Mutations in a minibinder against chorismate mutase

The target was chorismate mutase from Nocardiaceae.

Target sequence: MADFQHSTGTDAHGEIAQTHDRNPGDDLEKFRRQLDAIDATLLETVRERLLLCLQIGEWKRTSHVPMMQPSRVHVVQERARQFARQHNLSPEFFSSLYELLIAETCRLEDLVIDGPEANVENVRESVGPRSGLTR

Starting minibinder sequence: SEQREQEVRDILEFKRDFREEIREAKEEVRDSNGDNYEDLKEELRDKADSFRSLYRLFRRRIRDEDDLRELDRLLEEVEEIVR

Predicted structure:
């Protein structure tokens, strides 16, 4: 039954080649589960970052500290490029990633600054809940 | 509103200082004898990349037309310098 020298699996007509019992699909599915777990962590971490940035922004607003300074944006982007270089990854990719993160932070802060006081809580609530319940 | 005005002032101060920094960085690349030329060019590109991000993030916060023209002019200078 397990004679490997006979590649007589008659693959010409049998799509049920028994050799796929060593199934690459099981390995691929394991990789997909690992990636899905990493993606879940990534998404949650980004959400937590946005929440913290909003908390810091509200603290700055009530404490009369300047909201955002160009030098801070520059610092975090340089840090992202340095991280990428240290890990042999693309500095351009990581710089762009952080620009997207900063842009979304700015968008949310604009809603807080331009809106009424009640809007501050609504923005925080919309970021905080799990995303499946959008209105 | 005071916080938005402070953000604009901070951006304009950064713009003035950045113009000097990027011109100095370009001169360092031009004056390089080759020993650190690639490192200096990388630093110049990094400065330009950071400025492009700042421009995209903050241009809309500036309402004064003269300030907008100056910011747009600085972006053009940055792109010429790193070309």
């Amino acid at each position: 039954m397990a004679d490997f020298q006979h590649s007589t699996g008659t693959d010409a007509h049998g799509e049920i080649a028994q050799t796929h019992d060593r199934n690459p699909g099981d390995d691929l599915e394991k990789f997909r589960r690992q990636l899905d777990a990493i993606d879940a962590t990534l998404l949650e971490t980004v959400r937590e970052r946005l929440l913290l940035c909003l908390q810091i922004g509200e603290w700055k607003r009530t404490s009369h500290v300047p909201m955002m300074q160009p030098s801070r944006v520059h610092v975090v982007q340089e840090r992202a490029r340095q991280f990428a270089r240290q890990h042999n990854l693309s500095p351009e990719f990581f710089s762009s990633l952080y620009e997207l993160l900063i842009a979304e932070t700015c968008r949310l802060e604009d809603l807080v600054i331009d809106g009424p006081e009640a809007n501050v809580e609504n923005v925080r609530e919309s970021v905080g809940p799990r995303s499946g319940l959008t209105r | 509103s005071e916080q938005r005005e402070q953000e604009v002032r901070d951006i304009l101060e950064f713009k003035r200082d950045f113009r000097e920094e990027i011109r100095e960085a370009k001169e360092e690349v031009r004056d390089s004898n080759g020993d650190n030329y690639e490192d200096l060019k990388e630093e110049l590109r990094d400065k330009a990349d950071s400025f492009r991000s700042l421009y995209r993030l903050f241009r809309r916060r500036i309402r004064d037309e003269d300030d907008l023209r100056e910011l747009d002019r600085l972006l053009e200078e940055v792109e010429e310098i790193v070309r």

All structures and outcomes described here were predicted by computation, and none was measured in an experiment.

Round 1. Asparagine in place of Leu57, on the binder's second helix, ranked far worse than the starting design. The leucine had rested against Ile102 and Ala103 on a target helix, whereas the mutant could not be placed reliably on the target. A polar amide was probably a poor cover for this nonpolar patch, since it would have to shed water without finding hydrogen-bond partners. Leucine stayed.

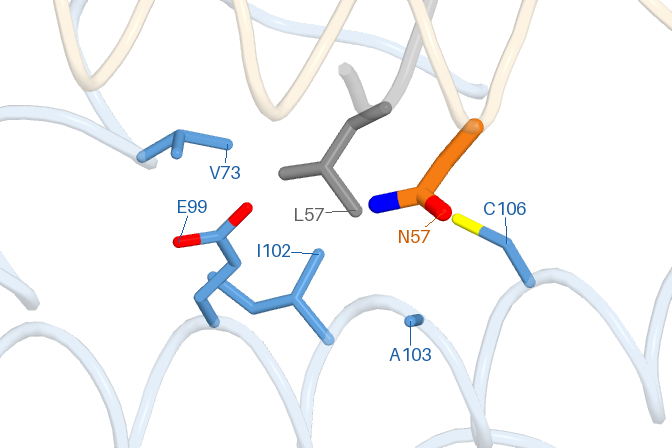
Asparagine in place of binder Leu57, near target Glu99, Ile102 and Ala103, with the old side chain in gray, the new one in orange and target residues in blue. Only one of the repeated predictions is pictured each time, with dashes for its possible hydrogen bonds; the discussion ignores those that don't recur across predictions.

Round 2. Glutamate in place of Asp49, on the binder's second helix, was predicted to be beneficial. Either side chain only grazed target Arg81. Elsewhere, binder Gln3 gained a hydrogen bond to the backbone of target Val65, and binder Asp10 and Ile11 settled against target Pro70 and Met68, respectively. Binder Glu42 lost its hold on target Arg85, and Asp46 its packing against target Arg81. The binder may have shifted in favor of its first helix, though the contacts at position 49 did not explain why. This became the best design so far.

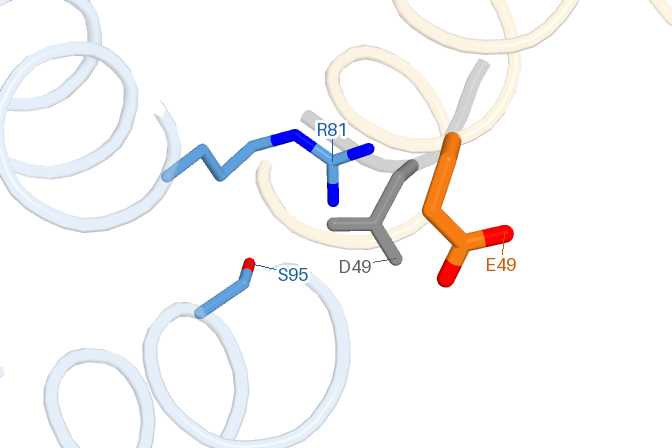
Glutamate in place of binder Asp49, with target Arg81 and Ser95.

Round 3. Lysine in place of Arg4, on the binder's first helix, was predicted to be neutral. The arginine had formed salt bridges with target Asp110 and Asp114, while lysine found no lasting partner. Binder Gln3 also lost its hydrogen bonds to the target backbone, and binder Ser50 gained one to target His74. These polar contacts near the binder's N-terminus seemed either to contribute little or to be easily compensated. The mutation was not kept.

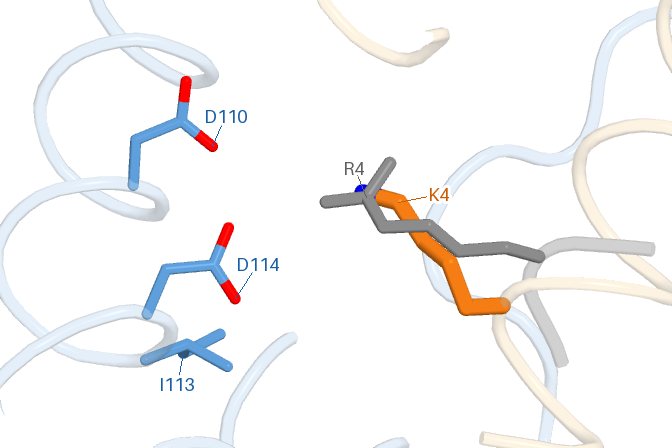
Lysine in place of binder Arg4, beside target Asp110, Ile113 and Asp114.

Round 4. Histidine in place of Glu7 on the binder's first helix was combined with tyrosine in place of Leu57 and leucine in place of Phe58 on the second. The result was far inferior by the score. Glu7 had lain against target Met68 and hydrogen-bonded to its backbone, Leu57 had covered target Glu99, Ile102 and Ala103, and Phe58 had met target Met68 and Pro70. No dependable arrangement of the new complex emerged, so the damage could not be traced to any one mutation, and all three were dropped.

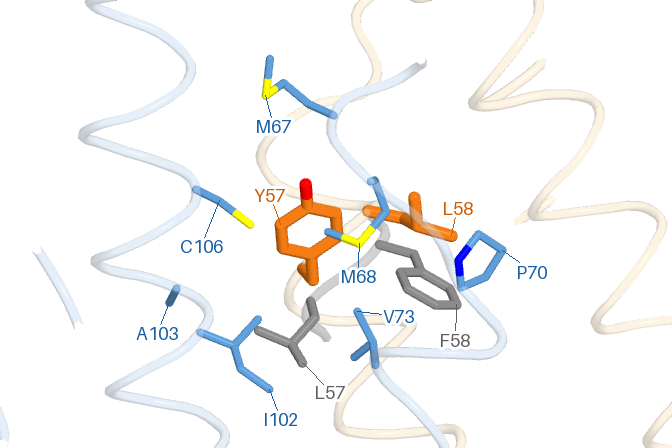
Tyrosine in place of binder Leu57 and leucine in place of Phe58, overlaid on the earlier design's pose near target Met68, Pro70, Ile102 and Ala103.

Round 5. Tyrosine in place of binder Phe58 was predicted to destabilize the complex greatly. The ring still touched target Pro70 but no longer target Met68. Binder Gln3 also lost its hydrogen bond to the backbone of target Val65, and binder Arg56 its packing against target Glu99. Tyrosine adds only a hydroxyl, which suggested that this nonpolar site had neither room nor a partner for a polar group at the ring's tip. Phenylalanine was retained.

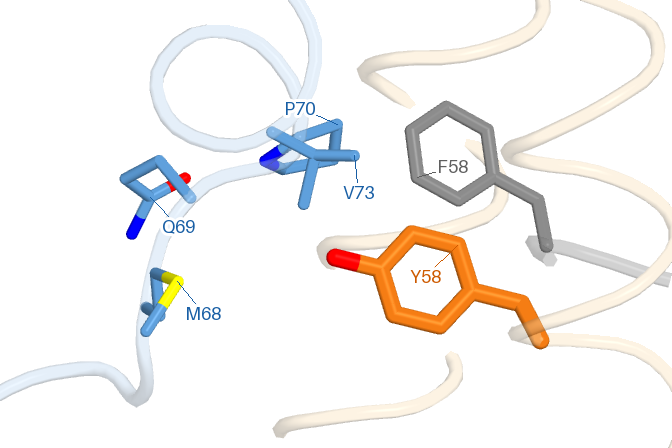
Tyrosine in place of binder Phe58, with target Met68, Gln69, Pro70 and Val73.

Round 6. With serine in place of Asp46, on the binder's second helix, the design ranked far worse. The aspartate had made salt bridges with target Arg81 and Arg85, and without it the binder's position became uncertain. A short, neutral side chain cannot offset the charge of those arginines, and this version of the binder apparently relied on the aspartate to secure that end of the interface. Asp46 remained.

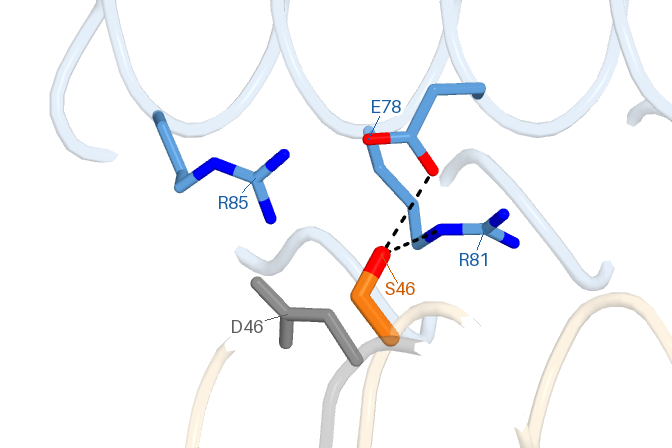
Serine in place of binder Asp46, near target Glu78, Arg81 and Arg85.

Round 7. Histidine in place of Leu54, on the binder's second helix, was expected to reduce affinity sharply. The leucine had nestled against target Val73 and His74 in the middle of the interface, and the mutant gave no trustworthy model of the complex. A flat, polar ring probably matched neither the shape nor the hydrophobic character that this spot required. The mutation was discarded.

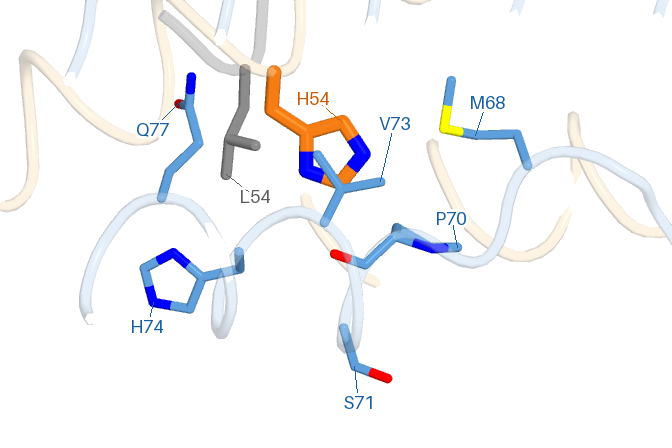
Histidine in place of binder Leu54, superimposed on the earlier design's pose among target Pro70, Val73, His74 and Gln77.

Round 8. The binder received glutamate in place of Gln3 on its first helix, glutamate in place of Asp35 in a loop, and isoleucine in place of Ser50 on its second helix. Together they were expected to enhance affinity. Gln3 had hydrogen-bonded to the backbone of target Lys60 and Val65 and touched His64 and Ile113; Glu3 engaged only His64, now with a hydrogen bond. Position 35 had no persistent target contact in either form. Ile50 exchanged the serine's hydrogen bond to target Glu78 for packing against target His74, Glu78 and Arg81. That broader cover was a plausible source of the gain, but no mutation was tested alone. All three were carried forward.

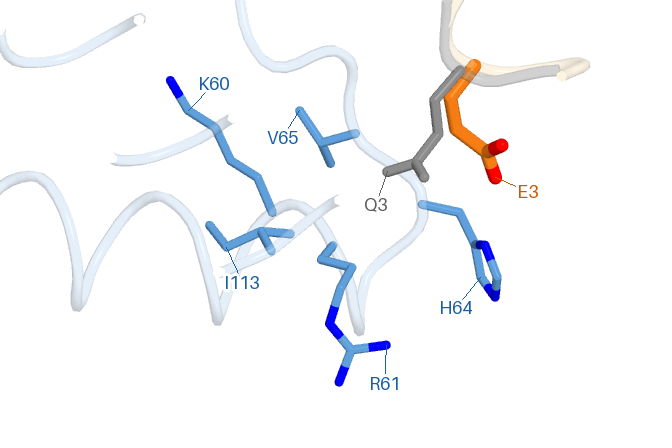
Glutamate in place of binder Gln3, with target Lys60, His64, Val65 and Ile113.

Round 9. Arginine in place of the binder's new Ile50 was predicted to be strongly deleterious. Like isoleucine, it lay against target His74, Glu78 and Arg81, and it added a salt bridge to Glu78. However, it also brought a positive charge close to Arg81, and binder Glu7 lost contact with target Pro66. Repulsion and the cost of confining a long, charged side chain may have outweighed the new ion pair. Isoleucine stayed.

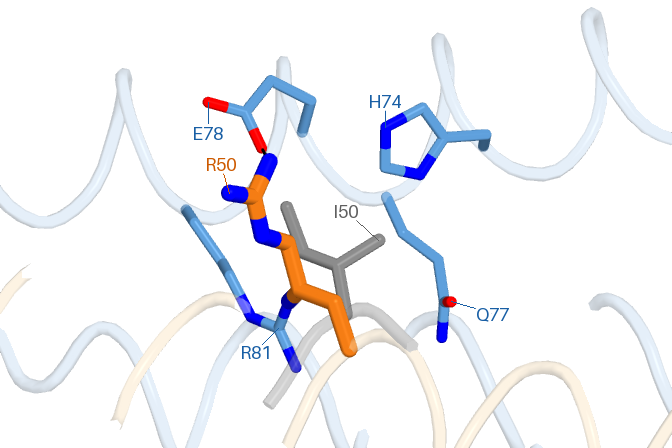
Arginine in place of binder Ile50, among target His74, Gln77, Glu78 and Arg81.

Round 10. Methionine in place of Arg56, on the binder's second helix, ranked far worse than the best design so far. The arginine had leaned on target Glu99 and formed a salt bridge with it, while the mutant had no well-defined placement. Methionine keeps much of the length but none of the charge, so the missing ion pair was the likely cause. Arg56 was kept.

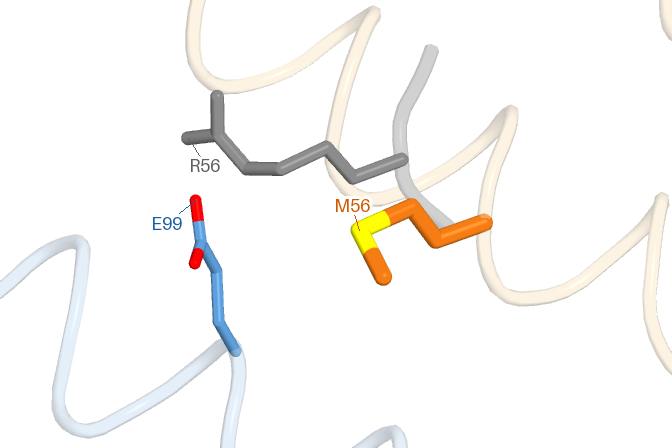
Methionine in place of binder Arg56, next to target Glu99.

Round 11. Aspartate in place of binder Glu49, a return to the starting residue, left the ranking essentially unchanged. Where glutamate had only brushed target Arg81, aspartate made a salt bridge with it, but also sat near the like charge of target Glu92. The two effects may have cancelled. The advantage glutamate had shown in round 2 was not evident in this background, although Glu49 stayed in the design.

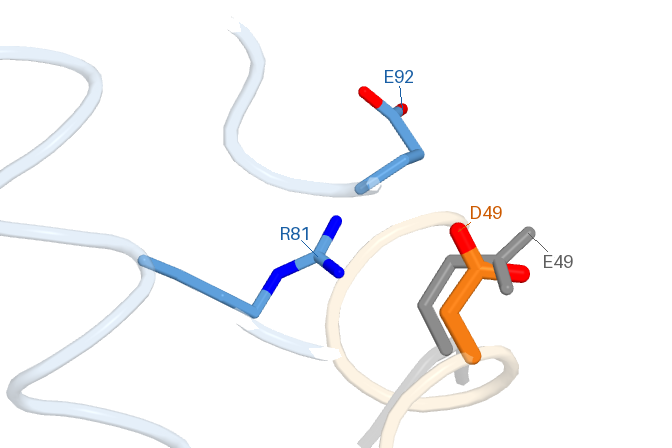
Aspartate in place of binder Glu49, with target Arg81 and Glu92.

Round 12. Histidine in place of Phe14, on the binder's first helix, was predicted to stabilize the complex. The imidazole preserved the phenyl ring's contacts with target Pro70, Ser71 and His74 and added a hydrogen bond to His74. This partly polar surface seemed to suit a ring that could both pack and hydrogen-bond. The variant became the best design so far.

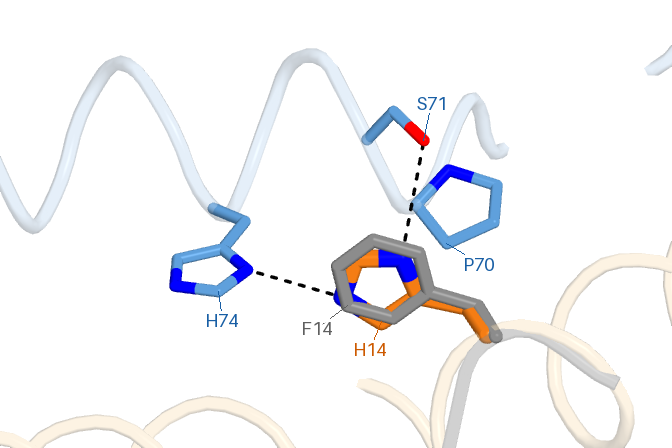
Histidine in place of binder Phe14, beside target Pro70, Ser71 and His74.

Round 13. Isoleucine in place of binder Leu54 was greatly inferior by the score. It held on to target His74 but lost the leucine's contact with Val73. Binder Ile50 picked up target Gln77, while binder Ile11 and Asp46 lost their packing against target Met68 and Arg81, respectively. Since the two isomers are similarly hydrophobic, shape was the probable explanation: branching closer to the backbone may have left Val73 uncovered and altered how both helices sat. Leucine was retained.

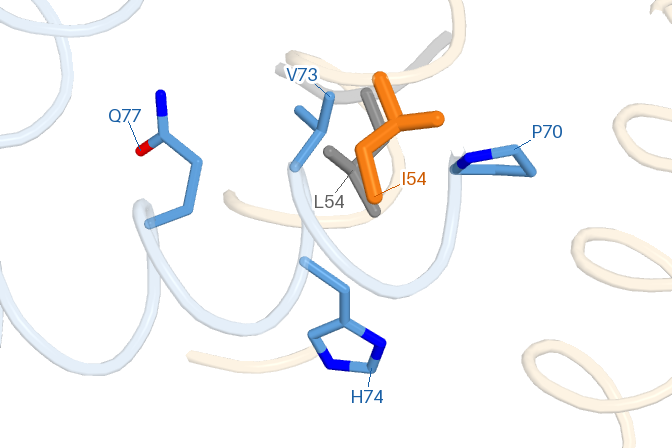
Isoleucine in place of binder Leu54, with target Pro70, Val73, His74 and Gln77.

Round 14. Isoleucine in place of binder Leu57 was expected to leave affinity about the same. It maintained contact with target Glu99 and Ile102 and traded Ala103 for Val73. Binder Glu49 came up against target Glu92, and binder Arg56 lost its packing with target Glu99. Unlike position 54, this site appeared to accept either aliphatic shape, perhaps because other nonpolar surface lay within reach. The mutation was not adopted.

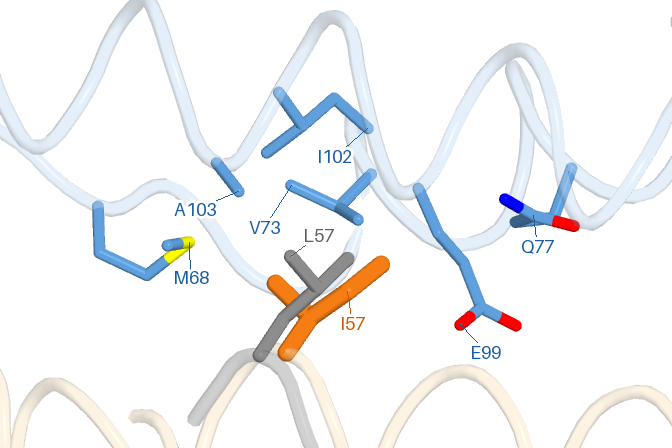
Isoleucine in place of binder Leu57, near target Val73, Glu99, Ile102 and Ala103.

Round 15. Aspartate in place of Glu3, threonine in place of Asp10 and arginine in place of Leu57 entered the binder together, and were predicted to be highly deleterious. On the first helix, Glu3 had hydrogen-bonded to target His64 and Asp10 had touched target Pro70; on the second, Leu57 had covered target Glu99, Ile102 and Ala103. The mutant could not be positioned with any certainty. A charge on that largely nonpolar patch was a reasonable suspect given round 1, but the other mutations may have contributed. None was kept.

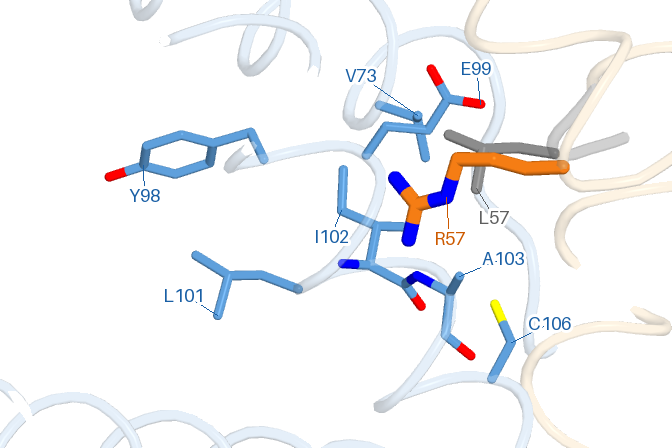
Arginine in place of binder Leu57, overlaid on the earlier design's pose near target Val73, Glu99, Ile102 and Ala103.

Round 16. With alanine in place of Phe51, on the binder's second helix, the design ranked about the same. Neither residue made sustained contact with the target, which probably explained why so large a ring could be removed with little effect. The result did not establish whether the ring mattered to the stability of the binder's own fold. Phe51 remained.

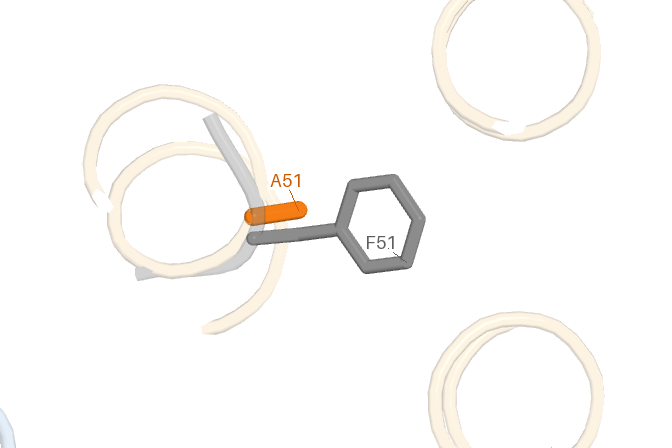
Alanine in place of binder Phe51, with no target residue near enough to be shown.

Round 17. Serine in place of binder Asp46, tried again on the best design so far, was predicted to be neutral. The aspartate's packing against target Arg81 and its salt bridges with Arg81 and Arg85 gave way to a hydrogen bond to Arg81. The same mutation had been very costly in round 6, but the binder had since acquired Glu3, His14, Glu35 and Ile50. Added support, perhaps from Ile50 against target Arg81, may have made the salt bridges dispensable, though no variant isolated the cause. Aspartate stayed.

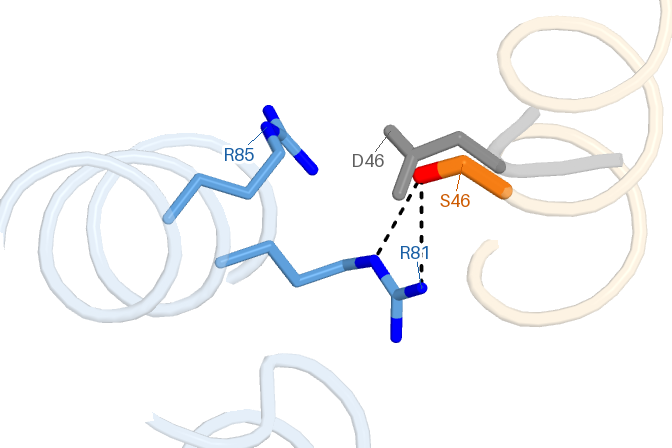
Serine in place of binder Asp46, with target Arg81 and Arg85.

Round 18. Valine in place of Arg61, on the binder's second helix, was predicted to destabilize the complex severely. The arginine had run alongside target Met68 and formed a salt bridge with target Asp110, and no reliable binding geometry was found for the mutant. Short and uncharged, valine could presumably fill neither role, and its modest helix propensity may have added to the cost. The mutation was rejected.

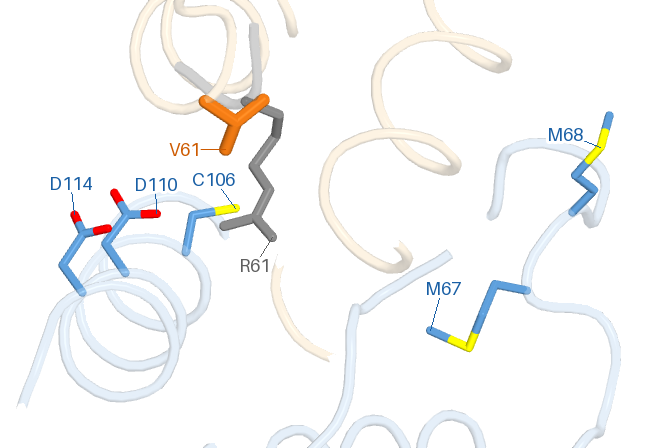
Valine in place of binder Arg61, near target Met68, Cys106, Asp110 and Asp114.

The best design overall came from round 12. It carried glutamate in place of Gln3, Asp35 and Asp49, histidine in place of Phe14 and isoleucine in place of Ser50. It ranked far better than the starting design, and its interface was predicted with confidence.

Final minibinder sequence: SEEREQEVRDILEHKRDFREEIREAKEEVRDSNGENYEDLKEELRDKAEIFRSLYRLFRRRIRDEDDLRELDRLLEEVEEIVR

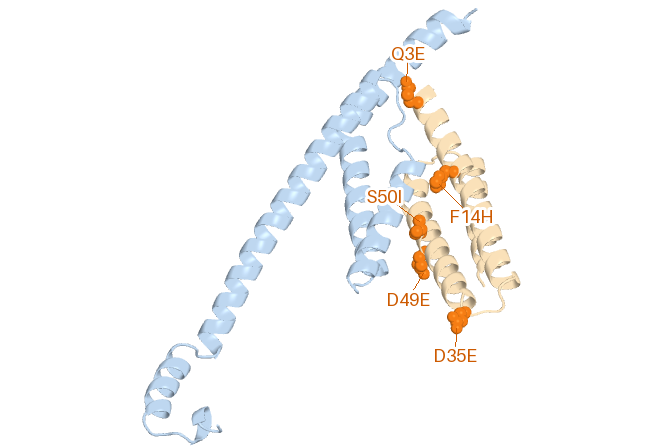
The whole final complex, with the target in pale blue, the binder in pale orange and the side chains that differ from the start as orange spheres.

Against this target, the predictions favored a closely fitted hydrophobic center on the binder's second helix: Leu54 against target Val73 and His74, Phe58 against target Met68, Pro70 and Val73, and leucine or isoleucine at position 57 against target Ile102. They disfavored added polarity at all three positions, and at position 54 even a change in branching. Beside this center they favored Arg56 and Arg61, paired with target Glu99 and Asp110, and heavily penalized the uncharged replacement tried at each.

Around these anchors, the predictions favored a hydrogen-bonding ring at binder position 14, next to target His74. At position 50 they preferred isoleucine, which had arrived with two other mutations, to a positive charge beside target Arg81. An acid at binder position 46 mattered greatly in an early design and little in the final one, and the preference for glutamate at 49 likewise depended on the background, while positions 4 and 51 tolerated the changes tried. Overall, the predictions favored preserving the shape of the nonpolar center and its neighboring salt bridges, and seeking gains on the partly polar surface around them.